The starting design was a 123-residue nanobody, modelled against an alphaproteobacterial (S)-ureidoglycine aminohydrolase cupin domain-containing protein. All structures here were computed, so every effect on binding is a prediction rather than a measurement.

Target: MVGEPKHRTWNVEDDGEGTYAGLWESTPGEWRIEYDEWEFCHIISGEGTVTHDDGTTLRYGPGDAFVLRPGFRGTWRVDLTTRKHYVIRT

Starting design: QVQLVESGGGLVQAGGSLRLSCAASGFTSSFKSSGWYRQAPGKEREFVAAIRWDGGRTYYADSVKGRFTISRDNAKNTVYLQMNSLKPEDTAVYYCAVSLSPSGRMTGPADYWGQGTQVTVSS

In silico complex, binder last:
Amino acid sequence: MVGEPKHRTWNVEDDGEGTYAGLWESTPGEWRIEYDEWEFCHIISGEGTVTHDDGTTLRYGPGDAFVLRPGFRGTWRVDLTTRKHYVIRT
Amino acid sequence: QVQLVESGGGLVQAGGSLRLSCAASGFTSSFKSSGWYRQAPGKEREFVAAIRWDGGRTYYADSVKGRFTISRDNAKNTVYLQMNSLKPEDTAVYYCAVSLSPSGRMTGPADYWGQGTQVTVSS
Repeated sequence: MVGEPKHRTWNVEDDGEGTYAGLWESTPGEWRIEYDEWEFCHIISGEGTVTHDDGTTLRYGPGDAFVLRPGFRGTWRVDLTTRKHYVIRT
Repeated sequence: QVQLVESGGGLVQAGGSLRLSCAASGFTSSFKSSGWYRQAPGKEREFVAAIRWDGGRTYYADSVKGRFTISRDNAKNTVYLQMNSLKPEDTAVYYCAVSLSPSGRMTGPADYWGQGTQVTVSS
């Protein structure tokens, strides 16, 4: 984990059957992510990069949307404090 | 208010064992995973191990696989890290952490942190 990123999570939906939706925020930093879940991300504000272990990268900014899928292994780097909406299915 | 209290740190000889405990108070049903991180002097805080709340699935950093075991006791709201075959490079402050995020494994920052417990492994 690079830097001292601070996370906040607000789950707005938790149906008890593996569906979640909510808001998330992180200050700048970089950490590993490893997904066994499906996640839709909609970036409200901020900038950063999500990089797969094979070197494939996605730069994001405000208004961008993307999906992280089961089996994803890589890193999330936040350059400017990022807020996102998310929907997660487990 | 969520509070995380670590215990079990100390001084141990290389090859020895320690068991860390993290007692949670103010636990809510919104917790998704618990885990351990460590920070050696002059280094960045690094992921050690995590356990998911909803199925007990565990994750380990490569540097500790086969030596460390994470577990939890649901009745006591307590997470344990059993550390075996300790090496001098395991010397660090160990932090308990809890994530509310349902996504990803707990390999990055967490929503709540304990104050840390020192583990020192002498050669």

Numbering runs sequentially along each chain, without an antibody scheme. The binder's CDR3 lay across the target's strands, reaching T9, Y20, W31, E34, E39 and I88, among others. In CDR2, R52 and R57 formed salt bridges with the target's loop residues E37 and D36. K32 in CDR1 paired with target D14, and the framework met the target's N-terminus. Each variant was made from the best design so far, called the template, and compared with it.

The first variant combined R52→S in CDR2 with P109→N in CDR3, and the predicted consequence for complex formation was a large loss. R52 had paired with target E37, while P109 had rested against target M1, P5, H7 and W31. The variant could not be placed reliably, leaving the responsible change unknown.

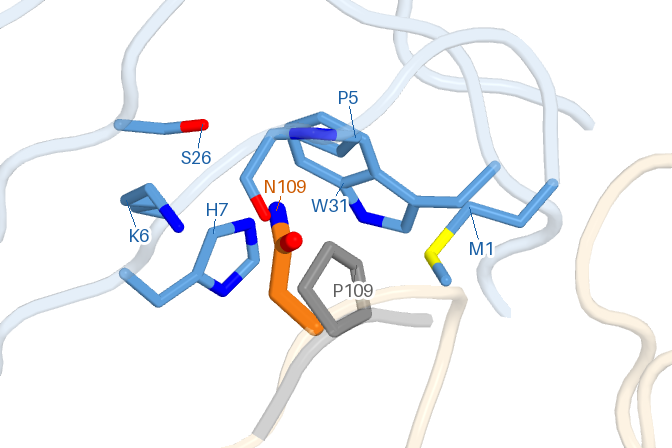
P109→N near target M1, P5, H7 and W31, with the old side chain gray, the new one orange and target residues blue. In every panel, a dashed line is a polar contact in that particular model; the discussion ignores those that don't recur across predictions.

With P109→G alone, the binder likely ranked alongside the template. Glycine only grazed target M1, P5 and H7, but the binder's G108 gained a backbone hydrogen bond to H7 and its framework Y37 reached M1. These gains may have offset the lost contacts. The template stayed.

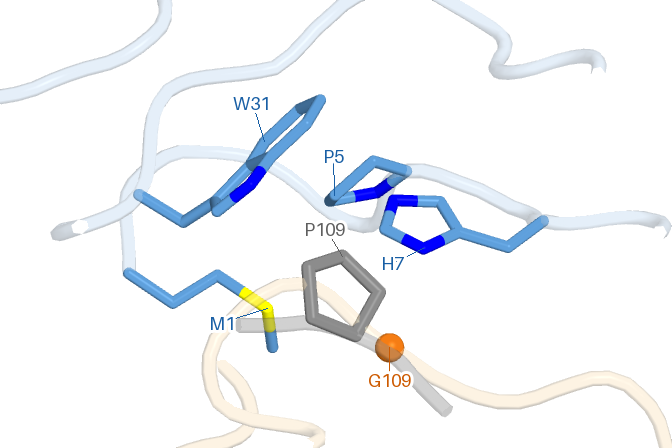
P109→G with target M1, P5, H7 and W31.

Following R52→S and Y59→I in CDR2, the modelled complex was about equally stable. The salt bridge to target E37 and the tyrosine's hydrogen bond to target D36 both disappeared, so neither seemed essential. This also cast suspicion on N109 in the first variant. Neither change was kept.

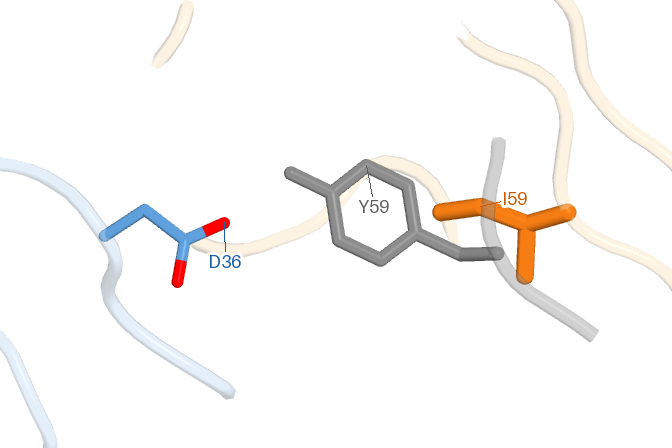
Y59→I beside target D36.

With S103→N and P109→G, the binder's predicted hold tightened. S103 had touched target Y35 and I88 and hydrogen-bonded to E39; the longer asparagine bonded to both E37 and E39. Since P109→G alone had been neutral, the gain probably came from an amide able to serve both carboxylates. This variant became the template.

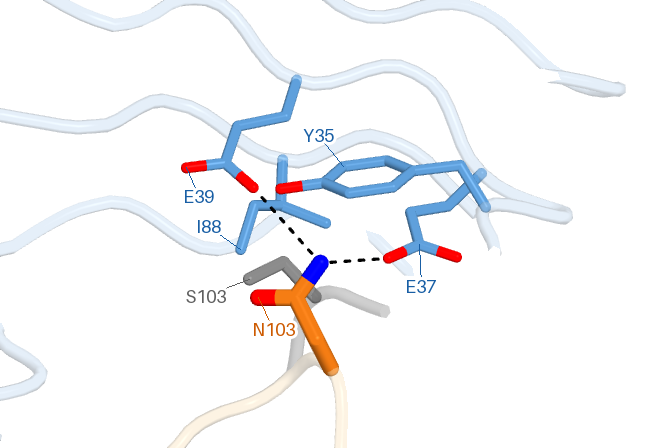
S103→N among target Y35, E37, E39 and I88.

The outcome of S101→K in CDR3 was a predicted gain in binding. Serine had only brushed target T9. In a shifted pose, lysine lay along target T9, W24, Y86 and I88 and formed a salt bridge with E39. A long hydrocarbon stem with a charged tip appeared to suit this hydrophobic site with its acidic partner, despite target K84 nearby. The change was carried forward.

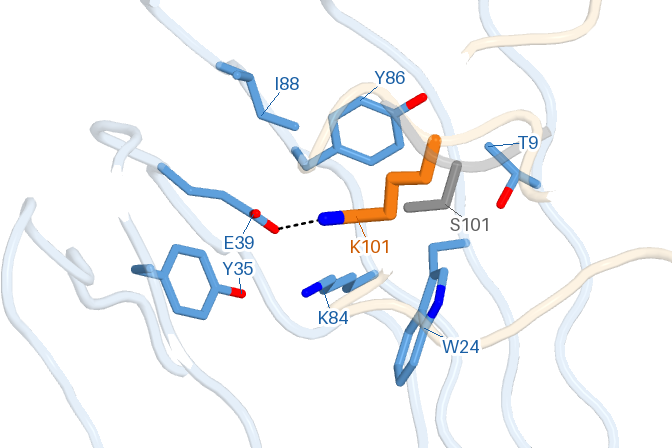
S101→K among target T9, W24, E39, K84, Y86 and I88.

G108→T with D111→N, both in CDR3, brought a large loss in predicted complex formation. G108 had made a backbone hydrogen bond to target W24, and D111 had bonded to the backbone and side chain of target T9. No dependable binding mode emerged. Crowding at 108 or removal of the carboxylate at 111 could have been responsible, and the template stayed.

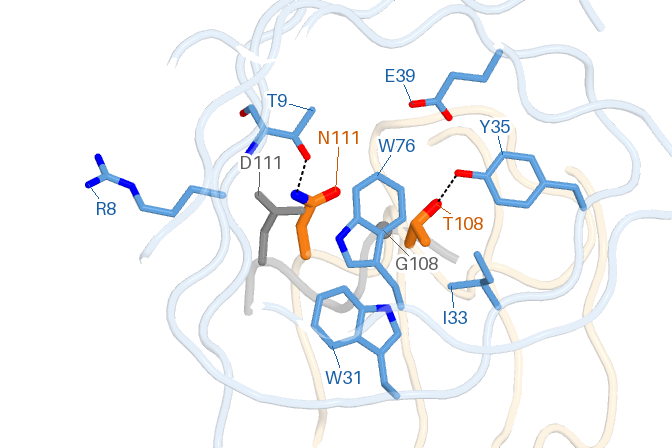
G108→T and D111→N near target R8, T9, W31 and I33.

With R52→K and the CDR3 change G104→S, the binder likely ranked level with the template. R52 was by now peripheral, and lysine likewise only skimmed target E37. G104 had bonded to E37 through its backbone, whereas serine found no lasting partner. Both changes were set aside.

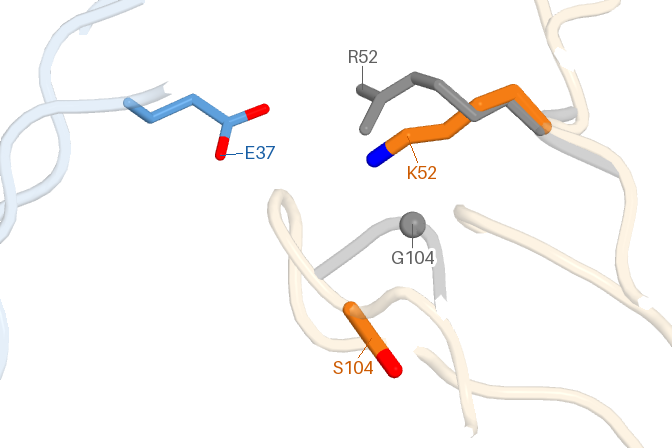
R52→K and G104→S near target E37.

Following L100→N in CDR3, the complex was predicted to be about as stable as before. Asparagine preserved leucine's contact with target T9 and backbone bond to N11. It added a hydrogen bond to the T9 backbone while the binder's D111 lost one to T9, perhaps an even trade. Leucine was retained.

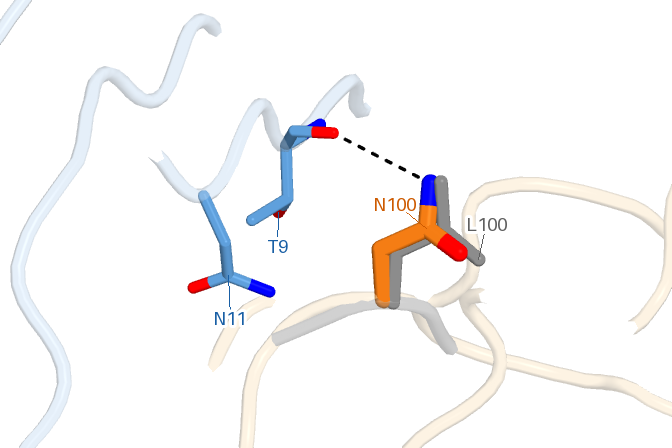
L100→N beside target T9 and N11.

With L100→F and G109→A, the modelled hold loosened sharply. Phenylalanine kept the contacts with target T9 and N11, and alanine leaned on target H7, which glycine had scarcely reached. However, the binder's T107 and G108 lost their backbone bonds to target W31 and W24. Added bulk at either position may have displaced that stretch, and neither change was kept.

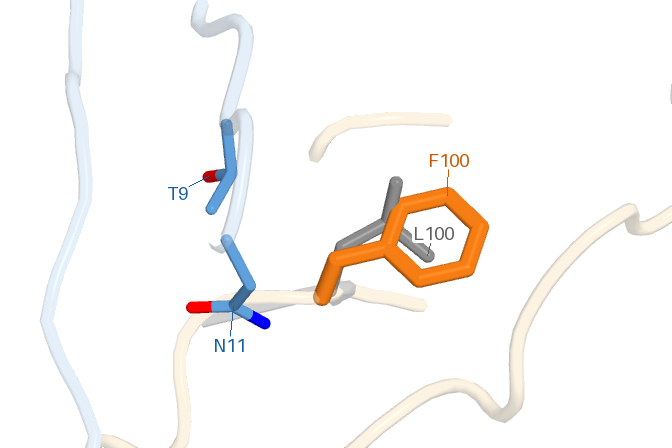
L100→F beside target T9 and N11.

The outcome of L100→A with G104→R was a large predicted loss of binding. Alanine still met target T9 and N11, and arginine kept the backbone bond to target E37 while lying against it. Elsewhere, the binder's R105 gained a salt bridge to target D36 as R57 and Y59 lost their grip on it. That rearrangement may have been costly, but the changes could not be judged separately. The template stayed.

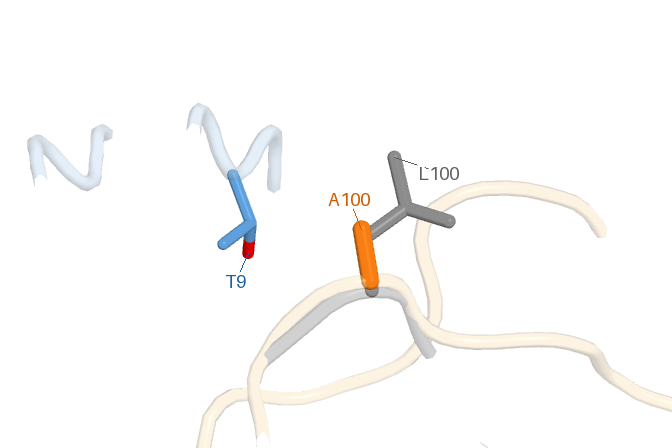
L100→A beside target T9.

For R105→H in CDR3, the computed consequence was a large loss of binding. Arginine had formed a salt bridge with target E34. In a shifted pose, histidine sat among target W24, W31, I33 and W76 and hydrogen-bonded to W31 and Y35. These new contacts apparently could not replace the original pairing, which the shorter, mostly neutral histidine was poorly suited to make. Arginine stayed.

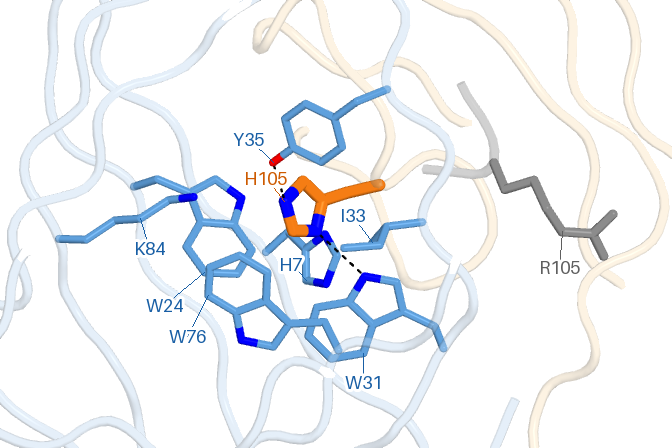
R105→H with target W24, W31, I33, Y35 and W76.

With D111→Y, the binder likely ranked far below the template. Aspartate had nestled against target R8 and T9, hydrogen-bonding to the latter, and the tyrosine variant had no trustworthy placement. A compact carboxylate probably fitted this strand better than a large ring, so D111 remained.

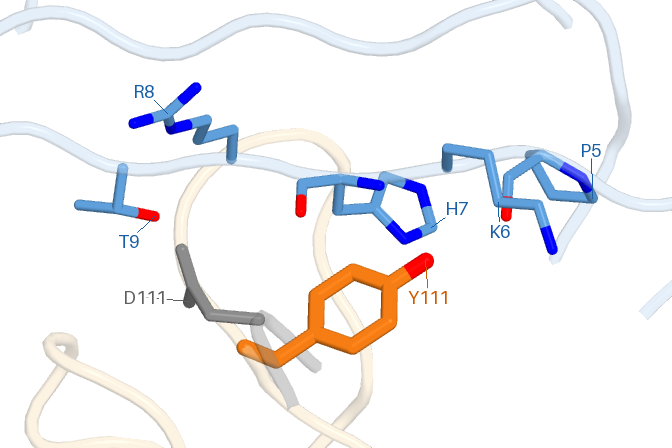
D111→Y near target H7, R8 and T9.

Following L100→F and K101→S, the modelled complex was much less stable. Phenylalanine still touched target T9 but lacked the backbone bond to N11. Serine reached only T9, giving up lysine's salt bridge to target E39 and its contacts with W24, Y86 and I88. Undoing the earlier gain likely contributed, although phenylalanine may have added to the cost. The template was unchanged.

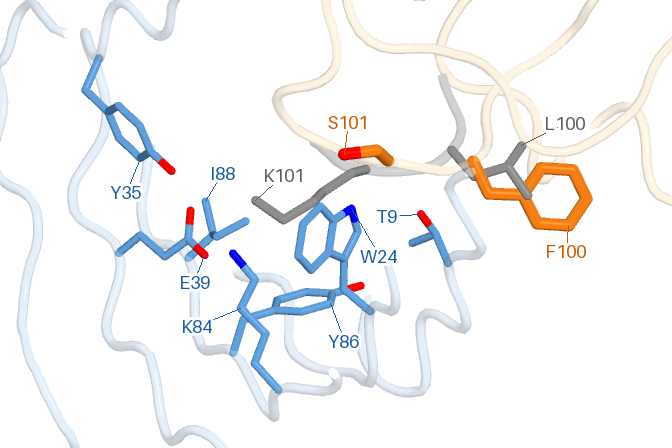
L100→F and K101→S with target T9, W24, E39, Y86 and I88.

With T107→W in CDR3, the predicted hold loosened greatly. Threonine had fitted against target I33 and Y35, with hydrogen bonds to W31 and the E34 backbone. Tryptophan lay over target R32, I33 and E34 without those bonds, and the binder's G108 lost its bond to target W24. The ring was probably too large to let the loop lie close, and it was dropped.

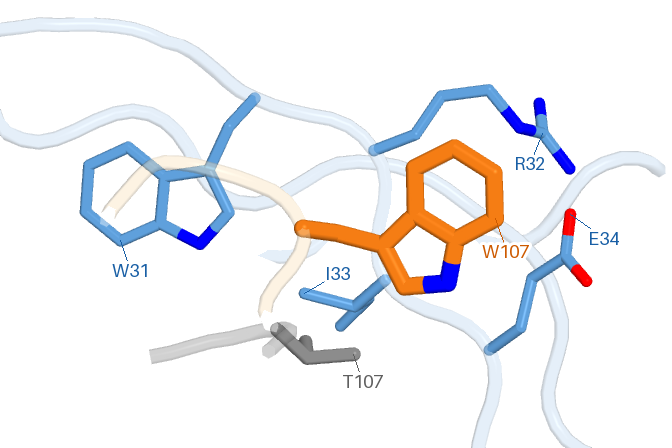
T107→W beside target W31, R32, I33 and E34.

The outcome of P102→Q in CDR3 was a large loss in predicted binding. Proline had sat against target Y20 and I88, and with glutamine the position of the binder was uncertain. A flexible polar side chain plausibly lacked both the snug fit and the backbone restraint of proline, which was retained.

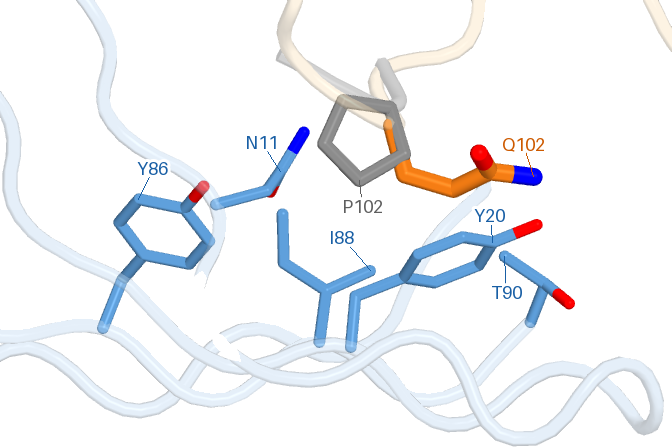
P102→Q near target Y20, Y86 and I88.

T107→I carried a large predicted penalty for complex formation. Isoleucine kept none of threonine's contacts with the target strand from W31 to Y35. The binder's N103 also lost its bonds to target E37 and E39, and G108 its bond to W24. Even modest extra bulk here seemed to unseat the loop, and the template stayed.

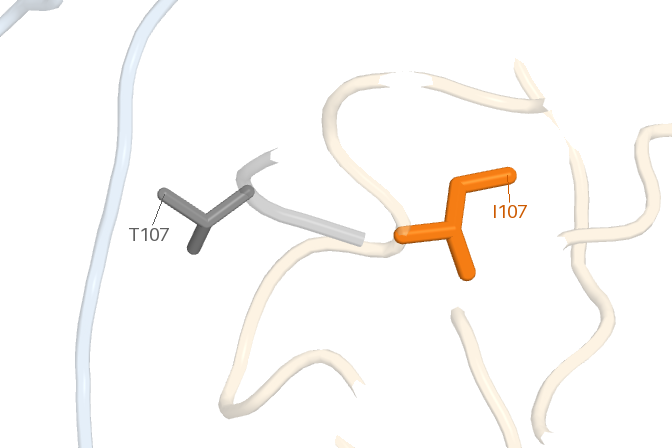
T107→I, with only the binder drawn.

With G104→S and T107→G, the binder likely ranked far above the template. Glycine at 107 gave up threonine's side-chain contacts but kept the backbone bond to target W31. S104 retained the backbone bond to target E37 and added hydrogen bonds to E37 and the D36 backbone. Serine had found no such partners while T107 was present, so removing that side chain may have let the loop settle, although T107→G was never tried alone. The pair became the new template.

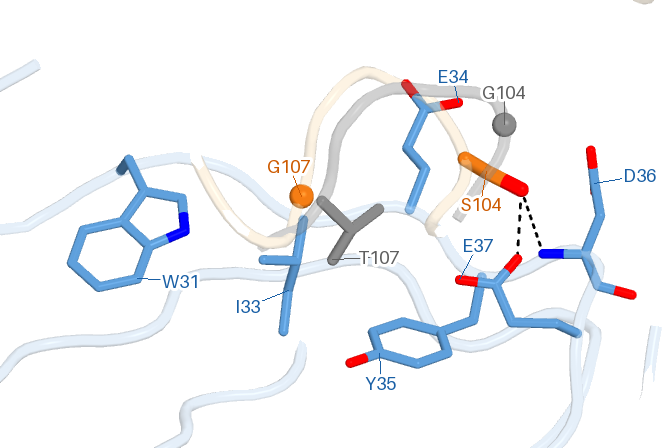
G104→S and T107→G along target W31, I33, E34, Y35, D36 and E37.

Following R57→N and P102→Y, the complex was predicted to be far less stable. The changes removed a salt bridge to target D36 and the proline resting on target Y20 and I88, and no reliable arrangement was found. The proline was suspect given the glutamine result, but R57 may also have mattered. Both original residues stayed.

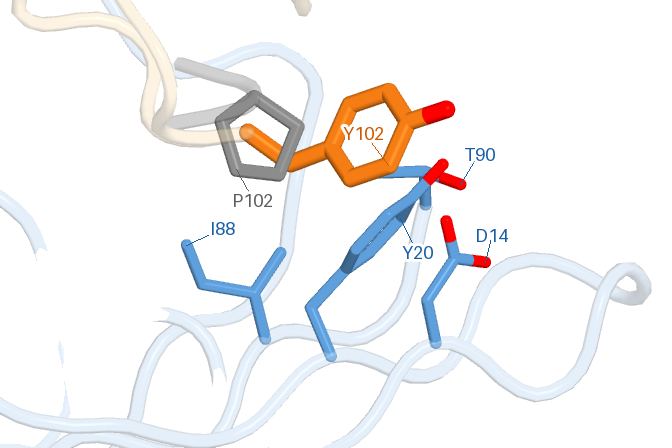
P102→Y near target D14, Y20 and I88.

With P102→I and S104→N, the computed hold loosened severely. The binder lost the proline beside target Y20 and I88 and the hydroxyl at target D36 and E37, and it could not be positioned with confidence. Hydrophobicity alone may not have replaced proline's shape, though asparagine could also have crowded the acidic loop. Neither change was kept.

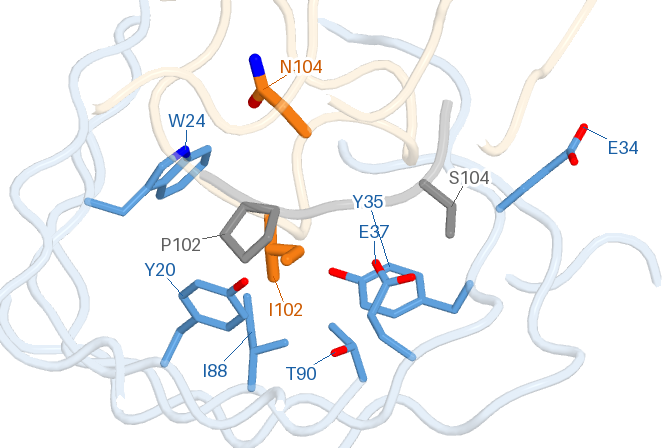
P102→I and S104→N near target Y20, Y35, E37 and I88.

The best design overall carried S101→K, S103→N, G104→S, T107→G and P109→G, all in CDR3. Its interface was modelled with confidence, and it was predicted to bind far better than the starting design.

Final design: QVQLVESGGGLVQAGGSLRLSCAASGFTSSFKSSGWYRQAPGKEREFVAAIRWDGGRTYYADSVKGRFTISRDNAKNTVYLQMNSLKPEDTAVYYCAVSLKPNSRMGGGADYWGQGTQVTVSS

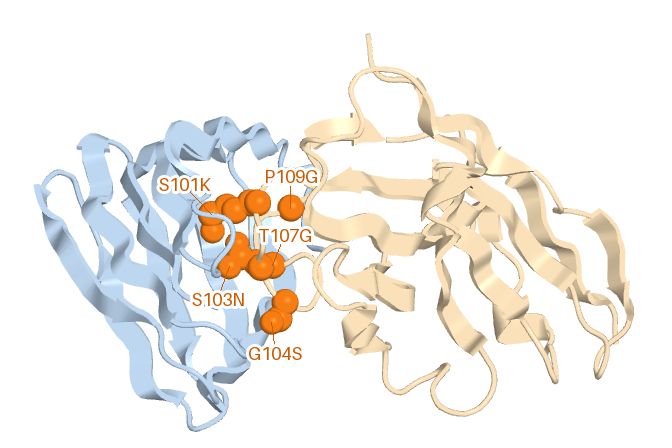
The whole final complex, with the target pale blue, the binder pale orange and side chains that differ from the start as orange spheres.

Against this target, the predictions favor a close-lying CDR3 that supplies positive charges and hydrogen-bond donors to the acidic residues. Binder position 101 wants a long cationic side chain that can cross target W24, Y86 and I88 to reach E39. Asparagine at 103 serves target E37 and E39, and arginine at 105 pairs with E34. Serine at 104, together with glycine at 107, engages target D36 and E37. Proline at 102 suits target Y20 and I88, and aspartate at 111 suits T9. Glycines at 107 and 108 bond through their backbones to target W31 and W24.

Outside CDR3, the binder's K32 and R57 held salt bridges to target D14 and D36, though their individual worth was not established. Positions 52 and 59 appeared tolerant, and 100 accepted asparagine as well as leucine. The predictions argue against replacing P102, R105 or D111 and against anything larger than threonine at 107. Less certainly, because those changes came in pairs, they also disfavor phenylalanine at 100, larger residues at 104, and side chains added to the glycines at 108 and 109.